The target is an acyl carrier protein from Streptomyces: MPTDTEPAMPTDSGVPTDAEPVDSRSMAVDCGSMAVDVARIVADLLDVDQAGLTPATLLADIEGWDSVNQLRLLLHLERDLSAPLDYDRFLSAASLADLVLLARHTAAGTA

The starting antibody Fv (chains H: and L:, each numbered sequentially; target residues take no prefix): VH: EVKLVESGGDLVKPGGSLKLSCAASGFTLLTYLISWVRQTPDKRLEWVATIIVKNDKTYYPDSVKGRFTISRDNAKNTLYLQIDSLKSEDTAIYFCAREGGPVGMGYWGQGTSVTVSS VL: DIVMTQSPATLSVTPGDRVSLSCRASQTIGRRVHWYQQKSHESPRLLIKFAKTLESGIPSRFSGSGSGSDFTLSINSVEPEDVGVYYCQNEKGIHATFGGGTKLEIK

Folding the sequences together gives this model.
């Protein structure tokens, strides 16, 4: 239901504000012949349960998150998308939703 | 097929310098984390350098920091390990290794042998 | 740095035996440990990621377990080609450290 909901409150740095909402059932990004499941990639990289990850989950709160694993995540996403991510947007991403929206934007630009 | 080929190992004297190469094929360096690991004569493995080529971030253990410098030449798809002020404990077989994904060193070269002897 | 201690140093077995190799970290590292096999005159080969996840192409007779600071690599029926040295590697943070290795040999 895409209603024109005005933002009534300040959004946190991780909540998407200018695209379709990221719901908890679909953090996969369609990239041509394959889907890129951002939550699965994060879960595999950090060895955490994917079921505990939601769009609102802050990356910095996930056990194992550090600057090296942030860069590993960048590299993994770029390989699966077969396209570079905007580096500044990636570094400023705070939540899984932020990553999903960035990946969607990247996949749409390569289609 | 992913391949890593090390070269440049030699017999050198303490205090000398050496530059090792790791030629990569089957992938481009830009999107990978790549490490140097050495195996000493007692068969122990020791990590000595990592580069994330995307942003040129480099990392070293304290045991070699200041003497070892990892660098790359993207046009040649090759990494280098400059080893200065060589010590006898630097005697080892030096491997370059690429992550297999998402973590772990999934691809290794055959290694290049460095012997530091007076 | 986190010290990884492996035991035993050498394990002599008969083909078909079930074996277990121990790795202990000097501080808790969750499941951030990987296992490698190195056969004679070869480079190391990644077997297991994050304590228990088999790398693609690794036979199912290999398995891993553990969390915190104590980890085990198991081979449920040793085959002659399993001869070699097995290393655990700490993956917590950037400073990778390896255990001293366990040599697996056939009686």
């Amino acid at each position: 239901m895409p209603t024109d909901t005005e933002p009534a409150m300040p959004t946190d740095s991780g909540v998407p504000t200018d695209a379709e909402p990221v719901d908890s059932r679909s953090m996969a990004v369609d990239c041509g012949s394959m889907a890129v499941d951002v939550a699965r990639i994060v879960a595999d990289l950090l060895d955490v349960d994917q079921a505990g990850l939601t769009p609102a989950t802050l990356l910095a709160d996930i056990e194992g998150w550090d600057s090296v694993n942030q860069l590993r995540l960048l590299l993994h996403l770029e390989r699966d998308l077969s396209a570079p991510l905007d580096y500044d947007r990636f570094l400023s991403a705070a939540s899984l939703a932020d990553l999903v929206l960035l990946a969607r934007h990247t996949a749409a630009g390569t289609a | 097929e992913v391949k890593l080929v090390e070269s440049g190992g030699d017999l050198v004297k303490p205090g000398g310098s050496l530059k090792l190469s790791c030629a990569a094929s089957g992938f481009t360096l830009l999107t990978y984390l790549i490490s140097w690991v050495r195996q000493t004569p007692d068969k122990r493995l020791e990590w000595v350098a990592t580069i994330i080529v995307k942003n040129d971030k480099t990392y070293y253990p304290d045991s070699v920091k200041g003497r070892f410098t990892i660098s790359r030449d993207n046009a040649k798809n090759t990494l280098y390990l400059q080893i200065d002020s060589l010590k006898s404990e630097d005697t080892a077989i030096y491997f370059c290794a690429r992550e297999g994904g998402p973590v772990g060193m999934g691809y290794w070269g055959q290694g290049t042998s460095v012997t530091v002897s007076s | 740095d986190i010290v990884m201690t492996q035991s035993p140093a050498t394990l002599s077995v008969t083909p078909g035996d079930r074996v277990s190799l121990s790795c202990r970290a000097s501080q808790t590292i969750g499941r951030r440990v990987h296992w490698y096999q190195q056969k004679s005159h070869e480079s190391p080969r990644l077997l297991i990621k994050f304590a228990k996840t088999l790398e693609s192409g690794i036979p199912s007779r290999f398995s891993g377990s553990g969390s915190g600071s104590d980890f085990t690599l198991s081979i449920n029926s040793v085959e002659p080609e399993d001869v070699g040295v097995y290393y655990c590697q700490n993956e917590k943070g950037i400073h990778a450290t390896f255990g001293g290795g366990t040599k697996l040999e056939i009686k």

All structures and binding outcomes here are predicted by computation, and none is measured.

Q: H:Thr31 hydrogen-bonds through its backbone to the target's Arg79, while H:Lys57 has no stable contact. Is serine in place of H:Thr31, with isoleucine in place of H:Lys57, deleterious to binding?

A: No; it is predicted to be advantageous, and this variant becomes the reference, the design that subsequent mutations build on and are compared with. H:Ser31 keeps the bond and also rests against Arg79, while H:Ile57 grazes Leu71. Either mutation could be responsible.

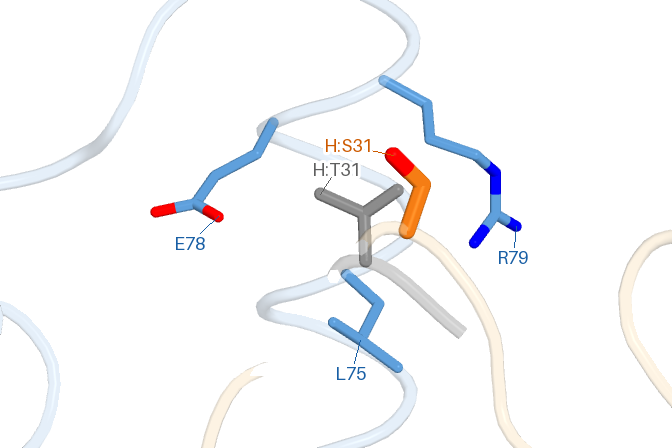
Serine (orange) in place of H:Thr31 (gray), with the target's Leu75, Glu78 and Arg79 (blue). Throughout, dashed lines are the polar contacts of just the one model drawn; a bond that most other predictions lack is treated as absent in the text.

Q: H:Asn55 skims Leu71, Leu74 and Tyr87, and H:Glu99 forms a salt bridge with Arg72. Does isoleucine in place of H:Asn55, with tryptophan in place of H:Glu99, favour or disfavour binding?

A: It strongly disfavours predicted binding. No reliable model of the complex emerges, though trading Arg72's charged partner for a bulky ring is a plausible cause.

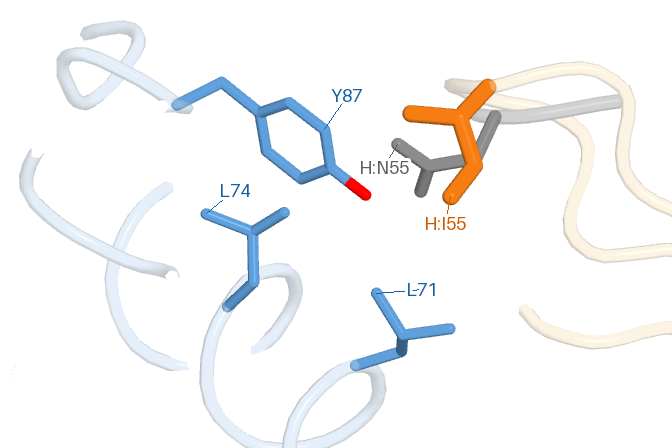
Isoleucine in place of H:Asn55, with Leu71, Leu74 and Tyr87.

Q: H:Leu30 brushes Leu75, H:Tyr32 lies against Arg79, and L:Phe50 covers Leu45 and Asp47. Does binding get worse or better with serine in place of both H:Leu30 and H:Tyr32, and valine in place of L:Phe50?

A: Much worse, the prediction says. H:Ser30 loses contact, H:Ser32 hardly reaches Arg79, and L:Val50 gives up Leu45. Removing the rings probably thins the interface, and H:Arg98 now sits near Arg79, which may repel it.

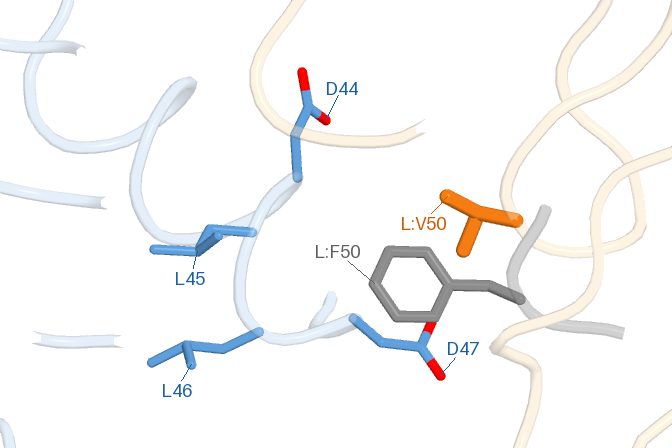
Valine in place of L:Phe50, with Asp44, Leu45, Leu46 and Asp47.

Q: Take the same rings, which meet Arg79 and the Leu45 patch respectively. Is isoleucine in place of H:Tyr32, with glutamine in place of L:Phe50, deleterious?

A: Yes, it is predicted to be highly deleterious. The antibody cannot be placed with confidence, so its new contacts are unknown. One or both sites may need a broad aromatic face.

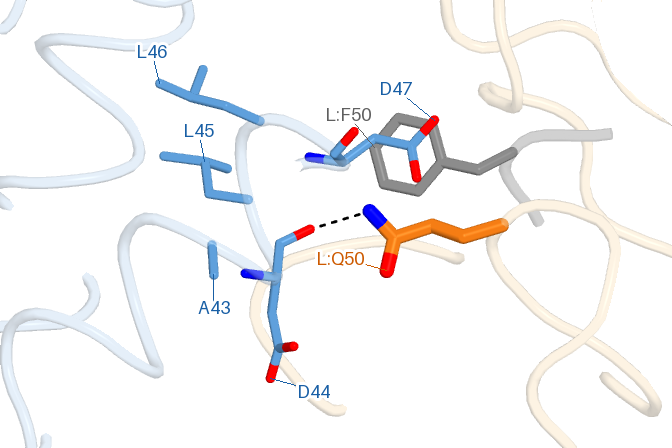
Glutamine in place of L:Phe50, with the target's Ala43 through Asp47.

Q: H:Tyr32 leans on Arg79, H:Lys54 touches Leu75 and pairs with Glu78, and L:Gly93 grazes Asp66 and Arg72. Is binding favoured or disfavoured by arginine in place of H:Tyr32, aspartate in place of H:Lys54 and leucine in place of L:Gly93?

A: Modelled binding is heavily disfavoured, with no trustworthy structure to inspect. Repulsion is a reasonable guess, since the original arrangement would put arginine beside Arg79 and aspartate beside Glu78.

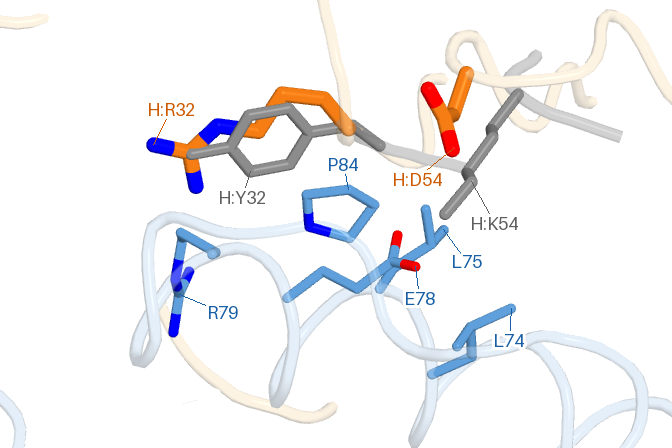
Aspartate in place of H:Lys54 and arginine in place of H:Tyr32, with Leu75, Glu78 and Arg79.

Q: L:Arg32 hydrogen-bonds to the backbone of Leu46, and L:Glu91 makes a salt bridge with Arg72. Is binding worse or better with tyrosine in place of L:Arg32 and aspartate in place of L:Glu91?

A: Far worse, as computed. Yet both interactions survive, and L:Tyr32 also meets Gly64, so the contacts do not explain the drop.

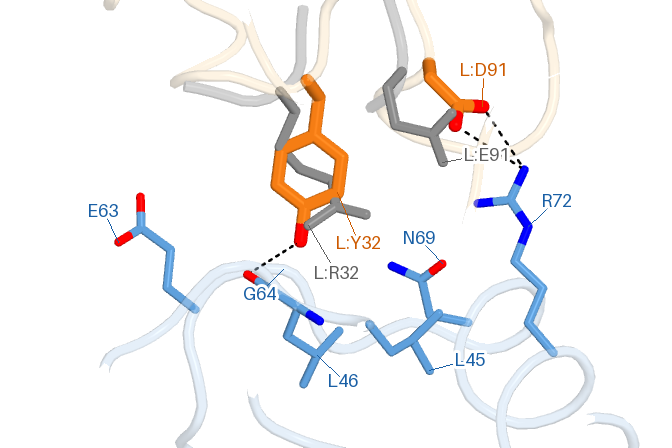
Tyrosine in place of L:Arg32 and aspartate in place of L:Glu91, with Leu46, Gly64 and Arg72.

Q: H:Ser31 holds Arg79, H:Leu33 rests on Arg72, and H:Tyr59 sits against Val68. Is it deleterious to put arginine in place of both H:Ser31 and H:Tyr59, and threonine in place of H:Leu33?

A: Yes, predicted binding suffers greatly. H:Arg31 adds a hydrogen bond to the Glu78 backbone, but H:Thr33 only skims Leu75, H:Arg59 scarcely reaches Val68, and H:Ile52 leaves Leu71. Lost nonpolar packing seems to outweigh the gains.

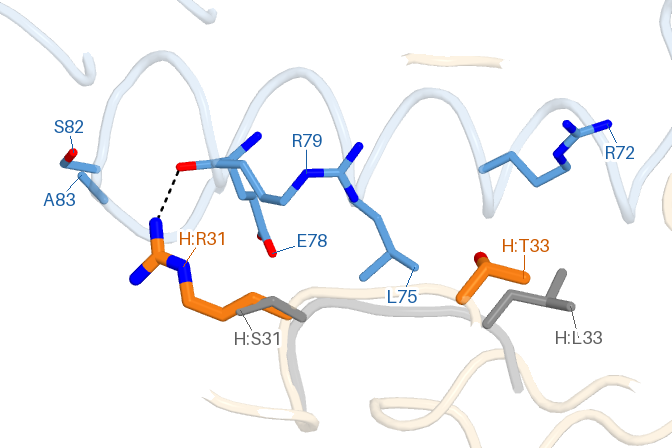
Arginine in place of H:Ser31 and threonine in place of H:Leu33, with Arg72, Leu75, Glu78 and Arg79.

Q: H:Pro102 nestles against Asp44 and Leu45, and L:Arg31 forms a salt bridge with Asp47. Does phenylalanine in place of H:Pro102, with tyrosine in place of L:Arg31, favour or disfavour binding?

A: It disfavours binding in the model. H:Phe102 extends its reach to Ile41 and His76, but L:Tyr31 merely brushes Asp47. The broken salt bridge may cost more than the added surface repays.

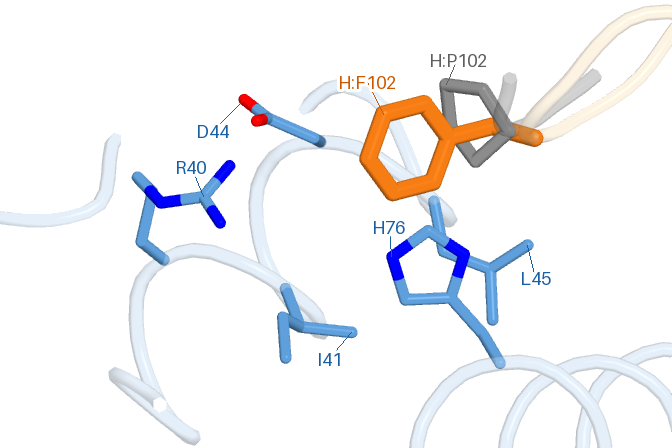
Phenylalanine in place of H:Pro102, with Ile41, Asp44, Leu45 and His76.

Q: H:Leu33 touches Arg72, while L:Ile29 has no lasting contact. Does binding get worse or better with phenylalanine in place of H:Leu33 and valine in place of L:Ile29?

A: Most likely neither; the prediction is about level, and the reference stands. H:Phe33 spreads across Val68, Leu71, Arg72 and Leu75, but H:Tyr59 leaves Val68 and L:Arg32 loses its bond to Leu46, perhaps cancelling the gain.

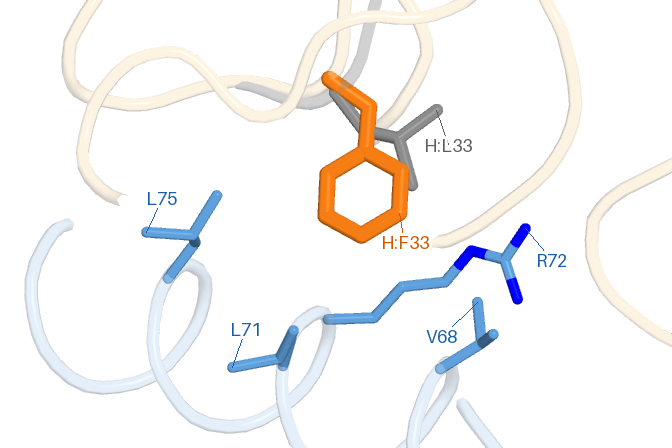
Phenylalanine in place of H:Leu33, with Val68, Leu71, Arg72 and Leu75.

Q: H:Leu33 still rests on Arg72, and H:Asn55 lightly touches Leu71, Leu74 and Tyr87. Is phenylalanine in place of H:Leu33 deleterious alongside valine in place of H:Asn55?

A: No; the pair is predicted to be advantageous and enters the reference. H:Phe33 makes the same broad contact, H:Val55 settles against Tyr87, and this time L:Arg32 keeps its bond. Fuller nonpolar coverage probably helps, although the previous variant cautions against crediting phenylalanine alone.

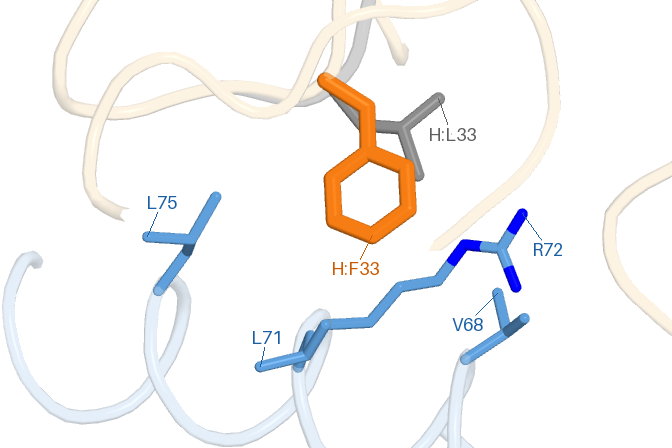
Phenylalanine in place of H:Leu33, shown beside Val68, Leu71, Arg72 and Leu75.

Q: H:Phe33 now spans that patch, L:Arg32 bonds to Leu46, and L:Glu91 pairs with Arg72. Is binding favoured or disfavoured by tyrosine in place of both H:Phe33 and L:Arg32, with valine in place of L:Glu91?

A: It is predicted to be disfavoured. L:Tyr32 bonds to the backbones of Leu46 and Glu63, but H:Tyr33 retains only Arg72 and L:Val91 loses contact. The hydroxyl of H:Tyr33 may suit the greasy patch poorly, and the missing salt bridge could contribute.

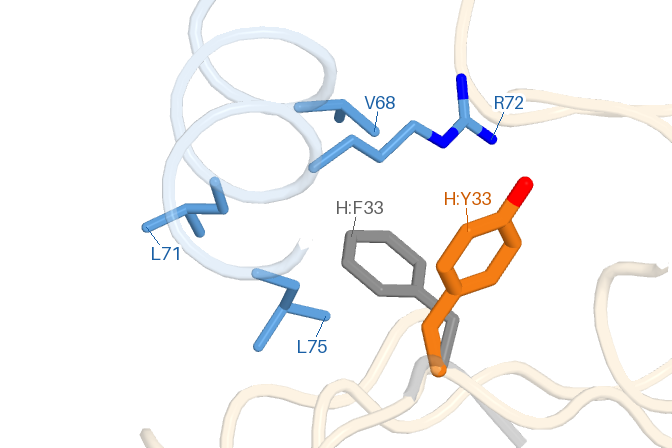
Tyrosine in place of H:Phe33, with Val68, Leu71, Arg72 and Leu75.

Q: In this reference, H:Tyr59 grazes Leu71, H:Glu99 pairs with Arg79, and H:Pro102 lies on Leu45. Is binding worse or better with phenylalanine in place of H:Tyr59, serine in place of H:Glu99 and tryptophan in place of H:Pro102?

A: Much worse, by prediction. H:Phe59 meets Val68 and H:Trp102 covers Ile41, Leu45, Arg72 and His76, but H:Ser99 has no stable partner. Extra bulk apparently cannot replace the salt bridge.

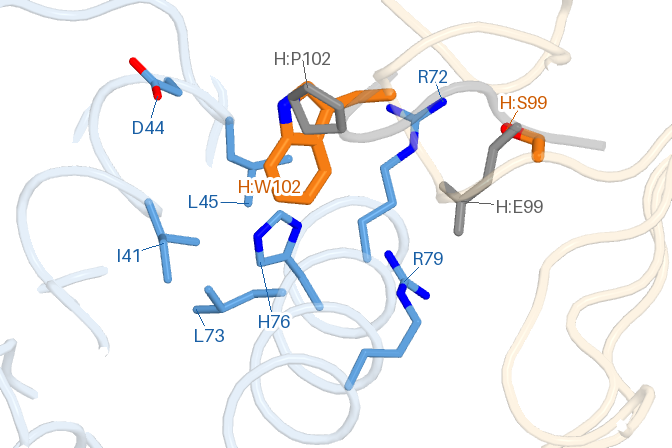
Tryptophan in place of H:Pro102 and serine in place of H:Glu99, with Leu45, Arg72, His76 and Arg79.

Q: H:Leu30 skims Leu75, L:Arg31 pairs with Asp47, and L:Phe50 covers Leu45 and Asp47. Is phenylalanine in place of both H:Leu30 and L:Arg31, with tryptophan in place of L:Phe50, deleterious?

A: Yes, deleterious in the model. H:Phe30 remains peripheral, and L:Trp50 adds a hydrogen bond to the Leu45 backbone. L:Phe31 hardly meets Asp47, so suspicion again falls on losing that charge pair.

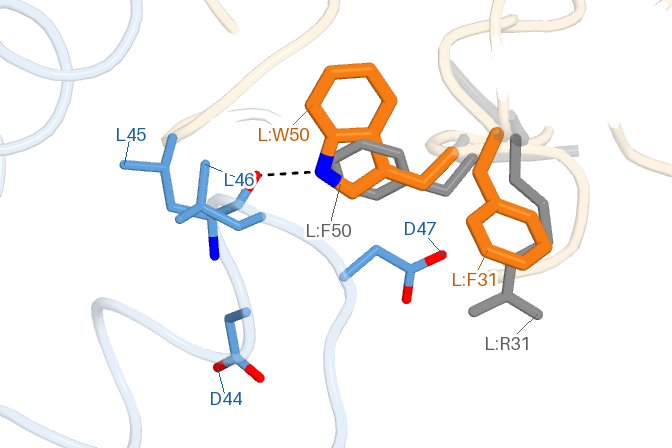
Tryptophan in place of L:Phe50 and phenylalanine in place of L:Arg31, with Asp44 through Asp47.

Q: H:Phe33 covers Val68, Leu71, Arg72 and Leu75, and H:Glu99 bridges to Arg79. Does valine in place of H:Phe33, with histidine in place of H:Glu99, favour or disfavour binding?

A: It sharply disfavours computed binding. H:Val33 only brushes Arg72 and Leu75, while H:His99 hydrogen-bonds to Arg72 without a salt bridge. Reduced packing and lost charge may both matter.

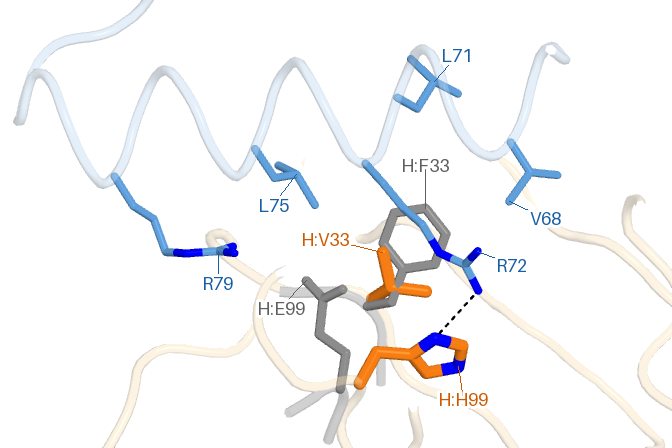
Valine in place of H:Phe33 and histidine in place of H:Glu99, with Arg72, Leu75 and Arg79.

Q: H:Ser31, H:Tyr32 and H:Glu99 all engage Arg79. Does binding get worse or better with tyrosine in place of H:Ser31, serine in place of H:Tyr32 and aspartate in place of H:Glu99?

A: It is expected to get far worse. H:Asp99 keeps the salt bridge and H:Tyr31 the backbone bond, but the new ring lies against Glu78, and H:Ser32 scarcely reaches Arg79. As with the earlier H:Ser32, H:Arg98 ends up near Arg79, suggesting that H:Tyr32 helps keep these positive charges apart.

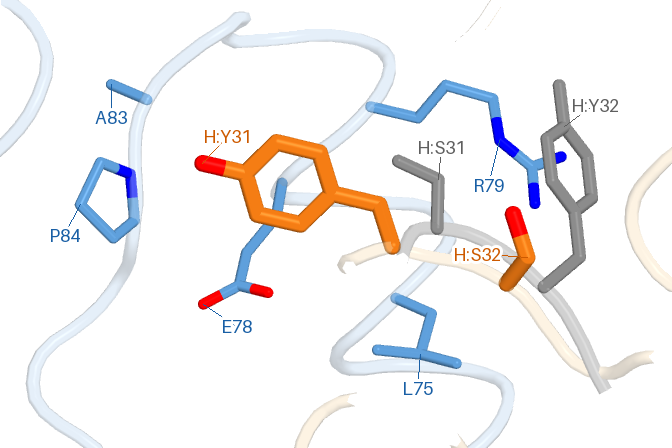
Tyrosine in place of H:Ser31 and serine in place of H:Tyr32, with Leu75, Glu78 and Arg79.

Q: L:Glu91 forms a salt bridge with Arg72, while L:His95 has no consistent contact. Is glutamine in place of L:Glu91, with tyrosine in place of L:His95, deleterious?

A: No, it is predicted to be neutral, and the reference stays. L:Gln91 only grazes Arg72, and L:Tyr95 finds no partner. H:Glu99 switches from Arg79 to Arg72, which may compensate.

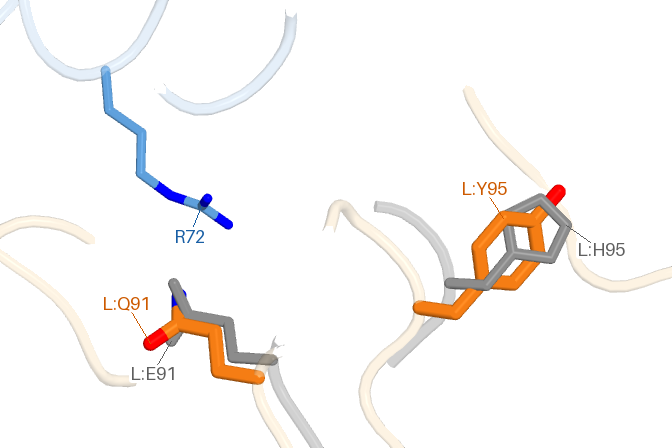
Glutamine in place of L:Glu91 and tyrosine in place of L:His95, with Arg72.

Q: H:Leu29, H:Gly101 and H:Met105 make no sustained contact with the target. Is binding favoured or disfavoured by isoleucine in place of H:Leu29, glutamate in place of H:Gly101 and leucine in place of H:Met105?

A: Predicted binding is favoured, and this variant becomes the reference. H:Glu101 pairs with Arg79 and hydrogen-bonds to His76, H:Glu99 returns to Arg72, and the H:Pro102 backbone also bonds to His76. Giving each arginine its own acidic partner is the likeliest reason, though H:Ile29 and H:Leu105, still out of contact, could help indirectly.

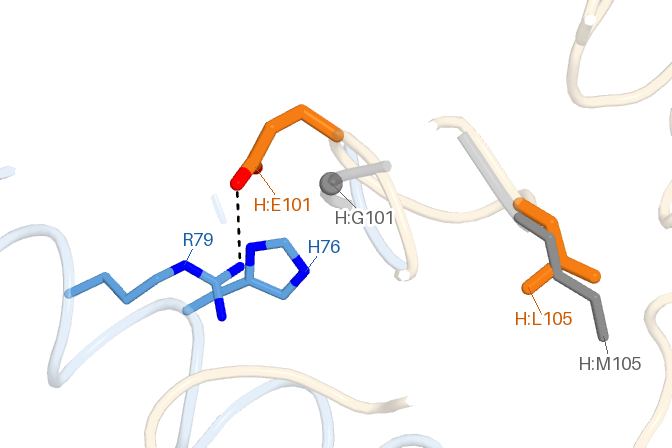
Glutamate in place of H:Gly101 and leucine in place of H:Met105, with His76 and Arg79.

This variant is the best design overall: VH: EVKLVESGGDLVKPGGSLKLSCAASGFTILSYFISWVRQTPDKRLEWVATIIVKVDITYYPDSVKGRFTISRDNAKNTLYLQIDSLKSEDTAIYFCAREGEPVGLGYWGQGTSVTVSS VL: DIVMTQSPATLSVTPGDRVSLSCRASQTIGRRVHWYQQKSHESPRLLIKFAKTLESGIPSRFSGSGSGSDFTLSINSVEPEDVGVYYCQNEKGIHATFGGGTKLEIK

It carries H:Ile29, H:Ser31, H:Phe33, H:Val55, H:Ile57, H:Glu101 and H:Leu105, with the light chain unchanged. Its interface is confidently modelled, and it is predicted to bind far better than the starting design.

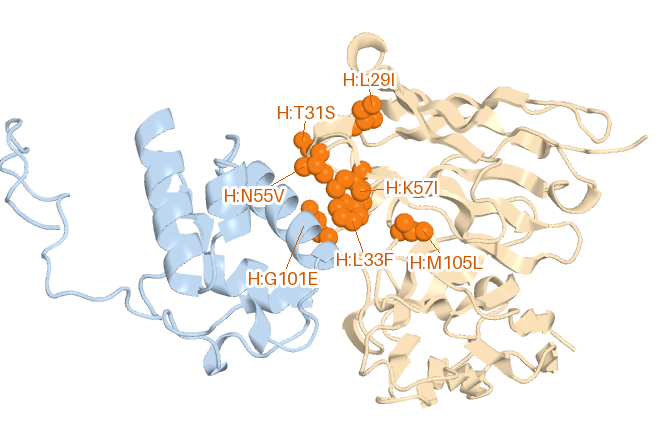
The final complex, with the target pale blue, the antibody pale orange and the mutated side chains as orange spheres.

For this target, the predictions favour matched charges around a nonpolar centre. Glutamates at H:99 and H:101 meet Arg72 and Arg79, supported by the more replaceable L:Glu91, while H:Lys54 and L:Arg31 supply positive partners for Glu78 and Asp47. H:Phe33, H:Ile52 and H:Val55 provide hydrophobic cover for Val68, Leu71, Leu75 and Tyr87. The favoured designs also keep aromatic rings at H:32 and L:50, and the hydrogen bond from L:Arg32 to Leu46.

The predictions argue against trading the charges at H:99 or L:31 for bulky rings, shrinking H:32 or H:33, and bringing like charges together. Because every variant combines mutations, these preferences for individual positions remain inferences.